The target is a pyridoxamine 5'-phosphate oxidase family protein from Microbacteriaceae, possibly just one domain of it. The binder is an 86-residue minibinder.

Target sequence: MTENTSDSSLQSRRETVHEIIGRASIAMLTTRTASGSLHARPLAIVTRDSEPSALYFFTGHPSEKTDELAAFPLVNVSISESKGYLSLTGSASVTRDAALIDELWNPGAEAWFEGGKIDPSVALIRVDLAAAEYWDTDKPAIAKAVEFVRGLTSDHEPDMGEHGTVTL

Starting binder sequence: MTETFTSTVAGQSYRITAEALSDGDDLEERAELLKEAFFPFAAFATGMTADDDEDPEAQAERIARAAVRYAELLFPEFRLRLTRLN

Backbone model:
Amino acid sequence: MTENTSDSSLQSRRETVHEIIGRASIAMLTTRTASGSLHARPLAIVTRDSEPSALYFFTGHPSEKTDELAAFPLVNVSISESKGYLSLTGSASVTRDAALIDELWNPGAEAWFEGGKIDPSVALIRVDLAAAEYWDTDKPAIAKAVEFVRGLTSDHEPDMGEHGTVTL
Amino acid sequence: MTETFTSTVAGQSYRITAEALSDGDDLEERAELLKEAFFPFAAFATGMTADDDEDPEAQAERIARAAVRYAELLFPEFRLRLTRLN
Repeated sequence: MTENTSDSSLQSRRETVHEIIGRASIAMLTTRTASGSLHARPLAIVTRDSEPSALYFFTGHPSEKTDELAAFPLVNVSISESKGYLSLTGSASVTRDAALIDELWNPGAEAWFEGGKIDPSVALIRVDLAAAEYWDTDKPAIAKAVEFVRGLTSDHEPDMGEHGTVTL
Repeated sequence: MTETFTSTVAGQSYRITAEALSDGDDLEERAELLKEAFFPFAAFATGMTADDDEDPEAQAERIARAAVRYAELLFPEFRLRLTRLN
């Protein structure tokens, strides 16, 4: 029986990231404005078990944030909680797929959209996660990094494995 | 059983009264959980309205009423009333 130690460690770090996401109901989504500024706002996190490398957020469409994402899709999703911090980088897109909206529908969306899931303003922001950094409050302030994109086989040189803390 | 709390939404203060519809076990604990659901939802809903061109007072009311609906969906044993404070 043979196990790849790098794969086990990577899987463990991804599980930790998902645990942090699962404890947090709200994240700050940072987008780039037309003028080049960065704007952030709180949005409720929605996950989909079949897509562990993606996050979803319900939002109204059209809106300033959905226009910004169409023009510049790179985003940050950040979480700050009592047990730690999480910074996620990724690429966002907006969808109004009725089947996906129905699958992901929840009490928060129901409470917000008075027309229900068929309300014409309902949209989902999908973020395809590229990388994560997290910091535990129980340990030294050492960032731990996880990459989600391109099925990385980056065990040759640990450029990210001992990365320093990034201040928010 | 009745739980009363206040919340400031988009610069407007509200009194929220959560009244239990019947007797039951753990209503005080459930009322605390209701408050814990109400506050984060009200805060997050600001992001949902960021692009809307609406009167600030109307925006606050929309957020507050959505937060009430959210709390009632999660805690159907309570009925909530929303009273604007000056």

The site spans a helical patch of the target (P107, G108, E110, A111 and W112, with loop residue E114 nearby), strand residues I26, H39 and R41 to A44, and a polar stretch from S63 to K65. The binder meets it with two helices and the loop between them. All structures here, and all verdicts on whether an edit helps binding, come from computation rather than measurement.

Trial 1. What do A43T in helix 1 and R69M in helix 2 do to the starting design?

Result: Predicted affinity is lower. Binder R69 hydrogen-bonds to the backbone of target A111 and lies against A111 and E114, whereas methionine keeps only the nonpolar contact with A111. Binder position 43 hardly reaches the target with either side chain. The lost arginine contacts are the likelier cause, and the starting design remains the current lead.

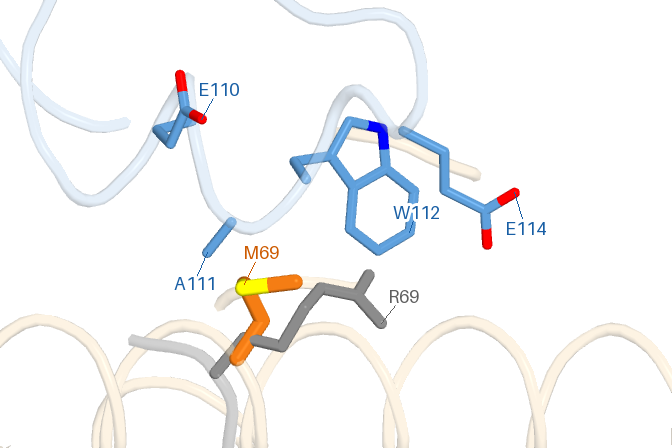
R69M near target A111 and E114, with the old side chain in gray, the new one in orange and target residues in blue. Dashes in these pictures mark polar contacts in a single prediction; the text counts only contacts that most of the models share.

Trial 2. How do two loop edits, A10L and D53P, fare?

Result: The pair is expected to enhance affinity. Neither position makes lasting contact with the target, before or after. Nearby, the backbones of binder T49 and D51 gain hydrogen bonds to target K65 and E64, respectively, while D51 stops resting against E64. Proline may stiffen the loop in a useful shape, though its effect cannot be separated from that of A10L. Both edits are carried into the new lead.

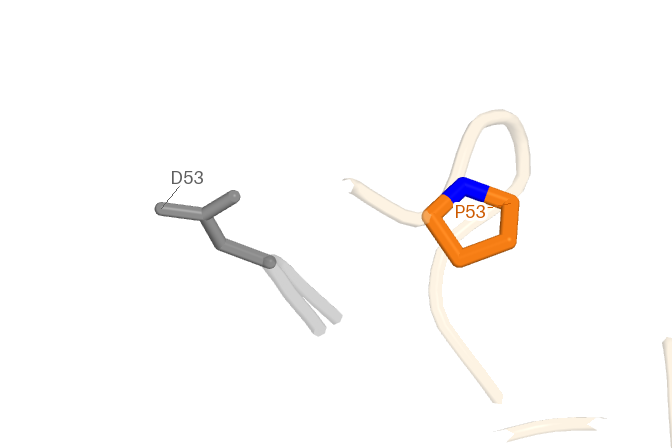
D53P, with the old binder laid onto the new pose and no target residue close enough to draw.

Trial 3. What happens with D51I in the connecting loop and R62Y in helix 2?

Result: The variant underperforms badly in silico. In the current lead, binder D51 forms a salt bridge with target R41 and a hydrogen bond with H39, and isoleucine can make neither. Binder Y62 keeps arginine's contact with target W112 and adds a hydrogen bond to its backbone. Losing the acid plausibly costs more than is gained by removing its charge from beside target E64 and E68.

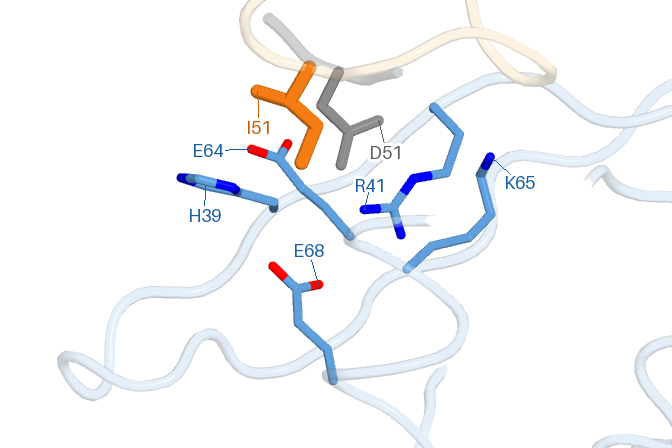
D51I among target H39, R41, E64, K65 and E68.

Trial 4. What about P40S and F44E, both in helix 1?

Result: The edits are predicted to be neutral, so the lead stands. Binder position 40 only grazes target I26 either way. Glutamate at 44 loses phenylalanine's contact with target P42 but still lies against I26 and A44, suggesting that this part of the site does not demand an aromatic ring.

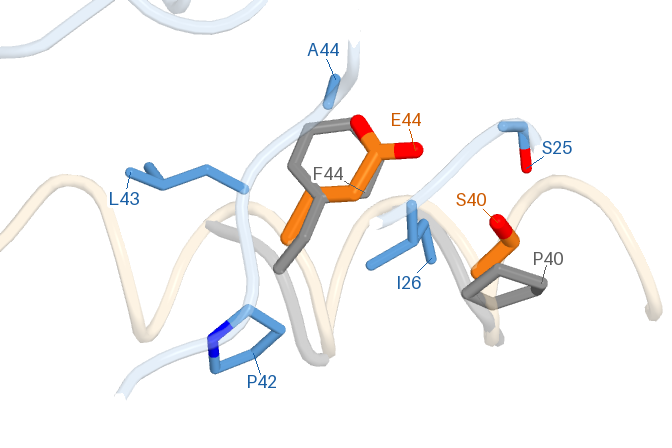
F44E and P40S beside target S25, I26, P42 and A44.

Trial 5. Where do R62K and Y70M, both in helix 2, take the design?

Result: Predicted affinity is far lower, and the model cannot place the binder reliably. In the lead, binder R62 leans on target W112, and the Y70 ring covers P107, G108 and A111. Glycine and alanine leave a shallow surface that probably suits a flat ring better than a flexible methionine, although R62K may share the blame.

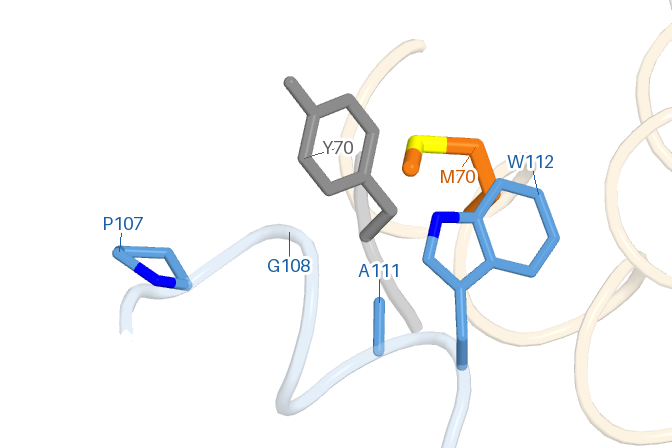
Y70M near target P107, G108, A111 and W112.

Trial 6. How does the binder respond to M48L in helix 1 with R62A?

Result: This combination is expected to reduce affinity. Binder M48 touches target W112 and F113 and forms a backbone hydrogen bond with G60; leucine retains only W112. Alanine at 62 scarcely reaches that tryptophan, and the backbone bonds from binder T49 and D51 disappear. Both edits shorten side chains around W112, which may loosen the fit.

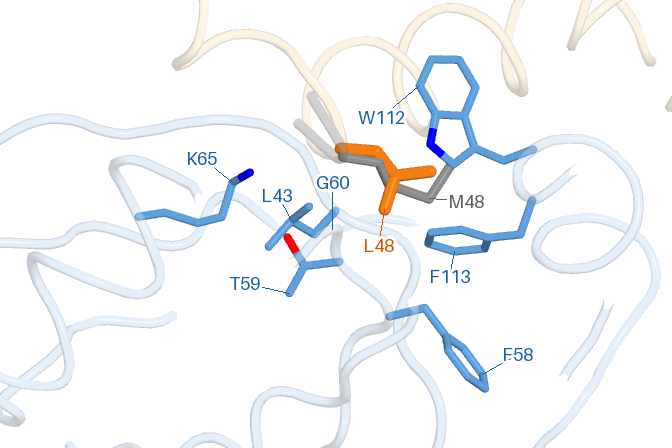
M48L with target G60, W112, F113 and their neighbors.

Trial 7. What follows from F41Y in helix 1 together with Y70V?

Result: The pair is predicted to be strongly deleterious. Binder Y41 adds a hydrogen bond to the backbone of target G108 but loses contact with A111. Valine at 70 reaches only A111, giving up P107 and G108, and binder R69 and L73 each lose a contact too. The missing ring at 70 is the likelier culprit.

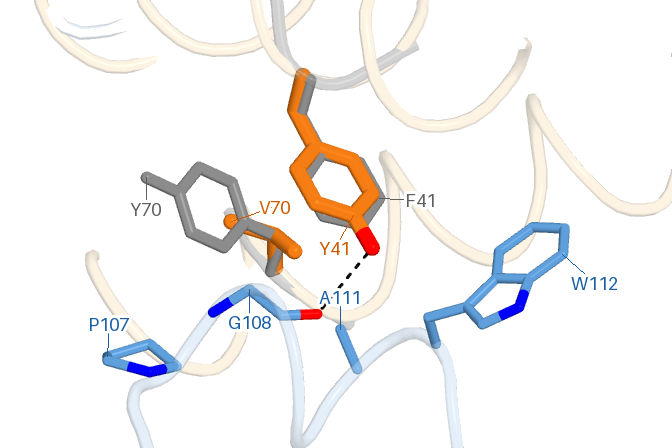
Y70V and F41Y facing target P107, G108, A111 and W112.

Trial 8. And if A66L and Y70Q are made together in helix 2?

Result: Expected affinity drops sharply, with no dependable binding arrangement to inspect. Binder A66 sits against target W112 in the lead, where leucine may be too bulky. Glutamine at 70 puts a flexible polar group where tyrosine covered a largely nonpolar patch. Either could account for the drop.

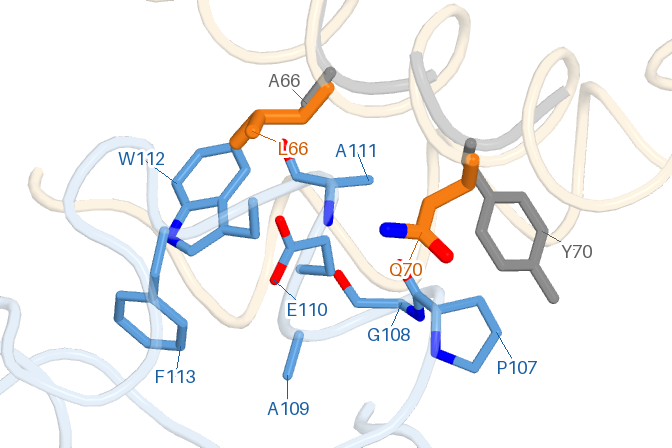
Y70Q and A66L laid onto the earlier design's pose, near target P107 to F113.

Trial 9. What is the effect of two lysines in helix 1, F41K and T49K?

Result: In silico, the variant falls far short of the current lead. Binder K41 abandons target G108 and A111 and just brushes S25. Binder K49 loses threonine's contact with target W112 and its backbone bond to K65. Long, charged side chains appear to be poor substitutes against this nonpolar surface.

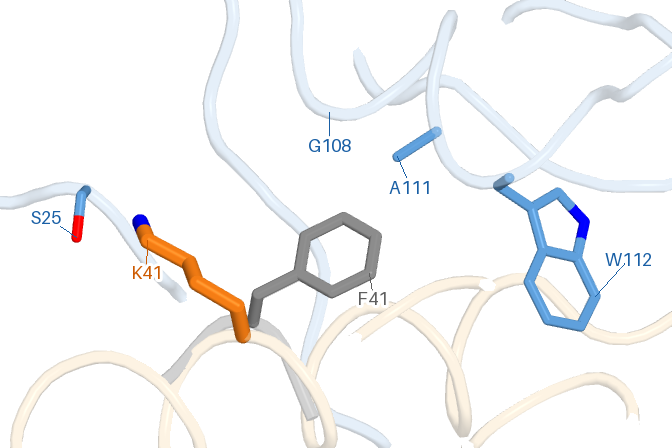
F41K with target S25, G108, A111 and W112.

Trial 10. How do G47K in helix 1 and R69L compare with the lead?

Result: They are expected to reduce affinity greatly, and the binder's position becomes uncertain. The backbone of binder G47 hydrogen-bonds to target K65 in the lead, so a lysine here could bring crowding and charge repulsion. Leucine at 69 can supply neither arginine's hydrogen bond to target A111 nor the salt bridge it makes with E114 in the lead.

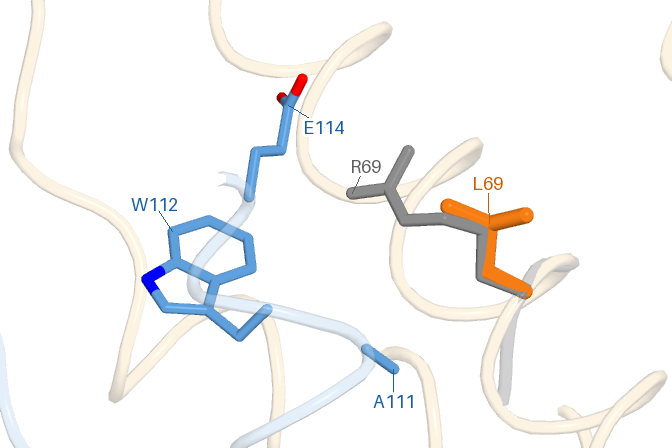
R69L laid onto the earlier design's pose, beside target A111, W112 and E114.

Trial 11. What comes of A45G in helix 1 and L74V in helix 2?

Result: Predicted affinity is essentially unchanged, and the edits are not kept. Binder V74 still touches target P107. Glycine at 45 nearly loses target W112, but binder F41 and F44 now reach it, with F44 leaving I26 and P42. Those neighbors may compensate for the missing methyl group.

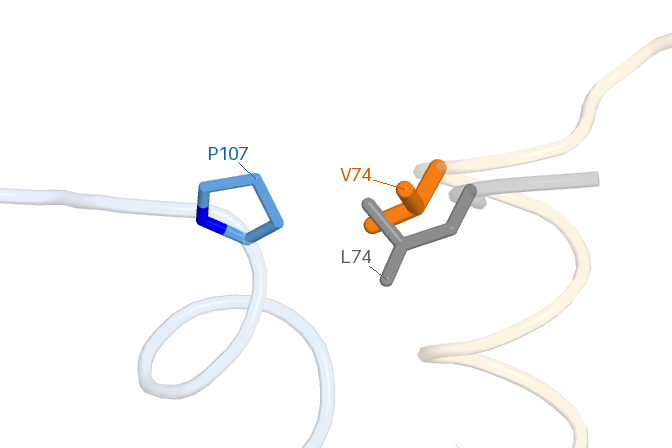
L74V next to target P107.

Trial 12. What do D51E and A66R bring?

Result: The model rates them as highly deleterious and finds no convincing way to seat the binder. Glutamate preserves the charge of binder D51, but its extra length may disturb the pairing with target H39 and R41. Arginine at 66 puts a long side chain where alanine fits against target W112. The two effects cannot be disentangled.

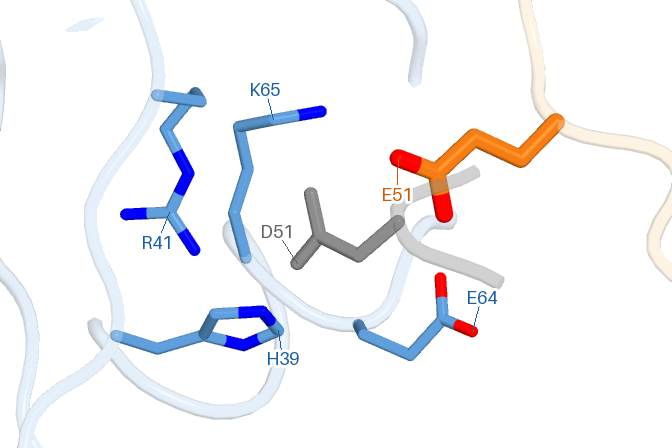
D51E laid onto the earlier design's pose, among target H39, R41, E64 and K65.

Trial 13. How does helix 1 take M48F and A50R?

Result: Affinity is predicted to fall. Binder F48 keeps target W112 and F113 and adds F58, but the backbone bond to G60 goes, as does the one from binder D51 to target E64. Arginine at 50, like alanine, only skims E64. A rigid ring at 48 may fit less comfortably than methionine despite its added contact.

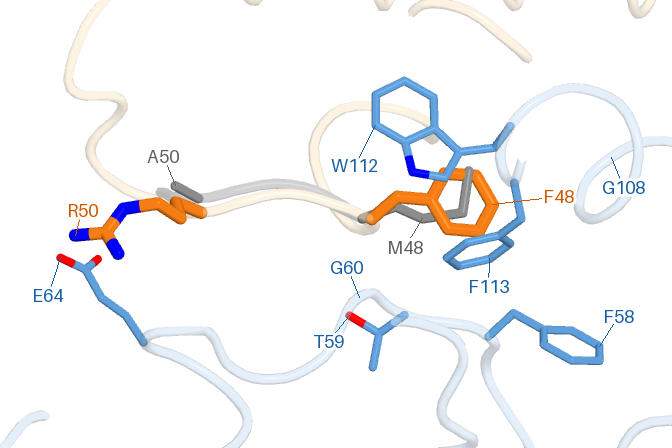
M48F and A50R near target F58, G60, E64, W112 and F113.

Trial 14. What happens when F41L is paired with G47Q?

Result: Predicted affinity is much lower. Binder L41 trades target G108 and A111 for W112. Binder Q47 touches target R41, L43 and K65 and makes new hydrogen bonds, but the binder moves, losing the contacts of its T49 and the salt bridge from its D51 to target R41. Making room for glutamine may cost more than its contacts return, and the ring at 41 is gone too.

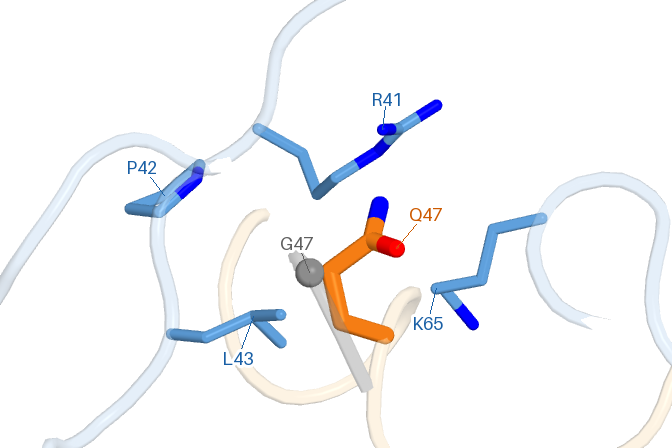
G47Q among target R41, P42, L43 and K65.

Trial 15. Where does F44L with R62Y leave the design?

Result: It underperforms the lead in silico. Binder L44 keeps target I26 and P42 and swaps A44 for L43 and W112, while binder Y62 leaves W112 for E114. The binder sits differently, with its F41 off target G108 and A111 and its T49 off W112. Since position 44 tolerated glutamate, R62Y is the stronger suspect, though neither edit is tested alone.

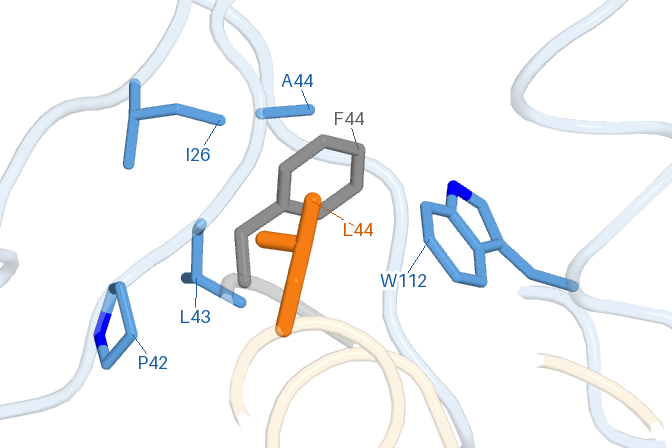
F44L beside target I26, P42, L43, A44 and W112.

Trial 16. How do F41Y and T49S fare together?

Result: This pair is predicted to be beneficial. Binder Y41 keeps the ring against target G108 and A111 and adds a hydrogen bond to the G108 backbone, while binder S49 still touches target W112. Backbone bonds from binder positions 47, 49 and 51 are lost, but D51 and D52 gain salt bridges with target K65. Either edit may contribute, and the contrast with trial 7 points to Y70V as the problem there. Both edits join the lead.

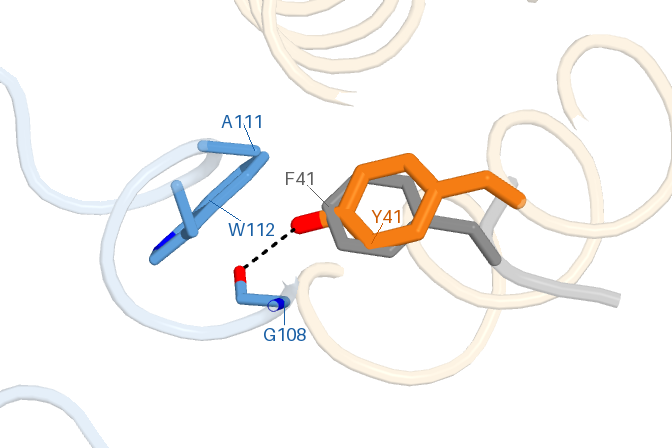
F41Y facing target G108, A111 and W112.

Trial 17. What do R62K and A66K do to the current lead?

Result: A large loss of affinity is expected. Binder K62 no longer holds on to target W112, although K66 touches it and hydrogen-bonds to its backbone. Binder R69 gains bonds to target E110, but binder S49 leaves W112 and both salt bridges to target K65 vanish. Added bulk at 66 may push the interface out of register, with R62K possibly contributing.

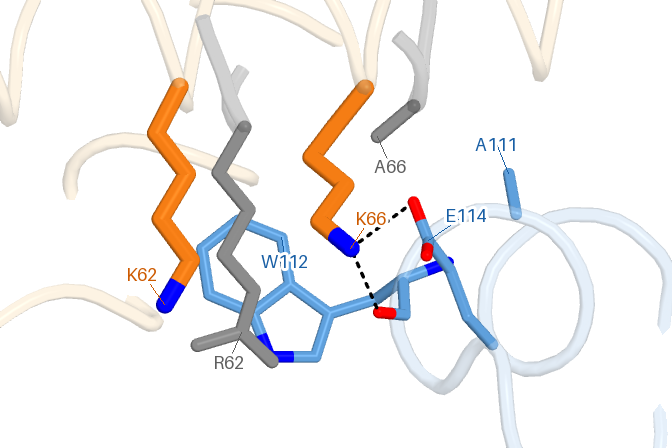
A66K and R62K near target A111, W112 and E114.

The best design overall comes from trial 16 and carries A10L, D53P, F41Y and T49S. Its predicted affinity is far higher than that of the starting design, and its interface is modelled with confidence.

Final binder sequence: MTETFTSTVLGQSYRITAEALSDGDDLEERAELLKEAFFPYAAFATGMSADDPEDPEAQAERIARAAVRYAELLFPEFRLRLTRLN

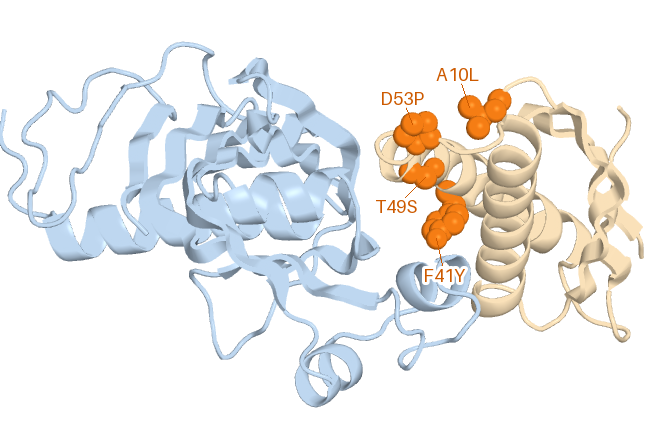
The whole final complex, with the target in pale blue, the binder in pale orange and side chains that differ from the start as orange spheres.

The predictions favor a binder that surrounds target W112 closely, using small side chains at binder positions 45, 49 and 66 alongside the longer M48, R62 and I63. Over target P107, G108 and A111, they favor aromatic rings at 41 and 70, with tyrosine at 41 also able to bond to the target backbone. Binder L73 and L74 complete that nonpolar cover, while F44 lies over the target's strands. Positions 40, 44, 45 and 74 show some tolerance.

At the edges, the favored design pairs charges. Binder D51 meets target R41 and K65, binder D52 meets K65, and binder R65 and R69 meet target E114, with R69 also bonding to the backbone of A111. Proline at 53 and leucine at 10 accompany a predicted gain without touching the target.

The predictions argue against bulk at 47 or 66, lysine at 49, removing the ring at 41 or 70, and replacing M48, D51, R62 or R69. Because the edits come in pairs, these assignments are inferences. Several variants add contacts and still lose predicted affinity, so a new contact is best judged by what it displaces.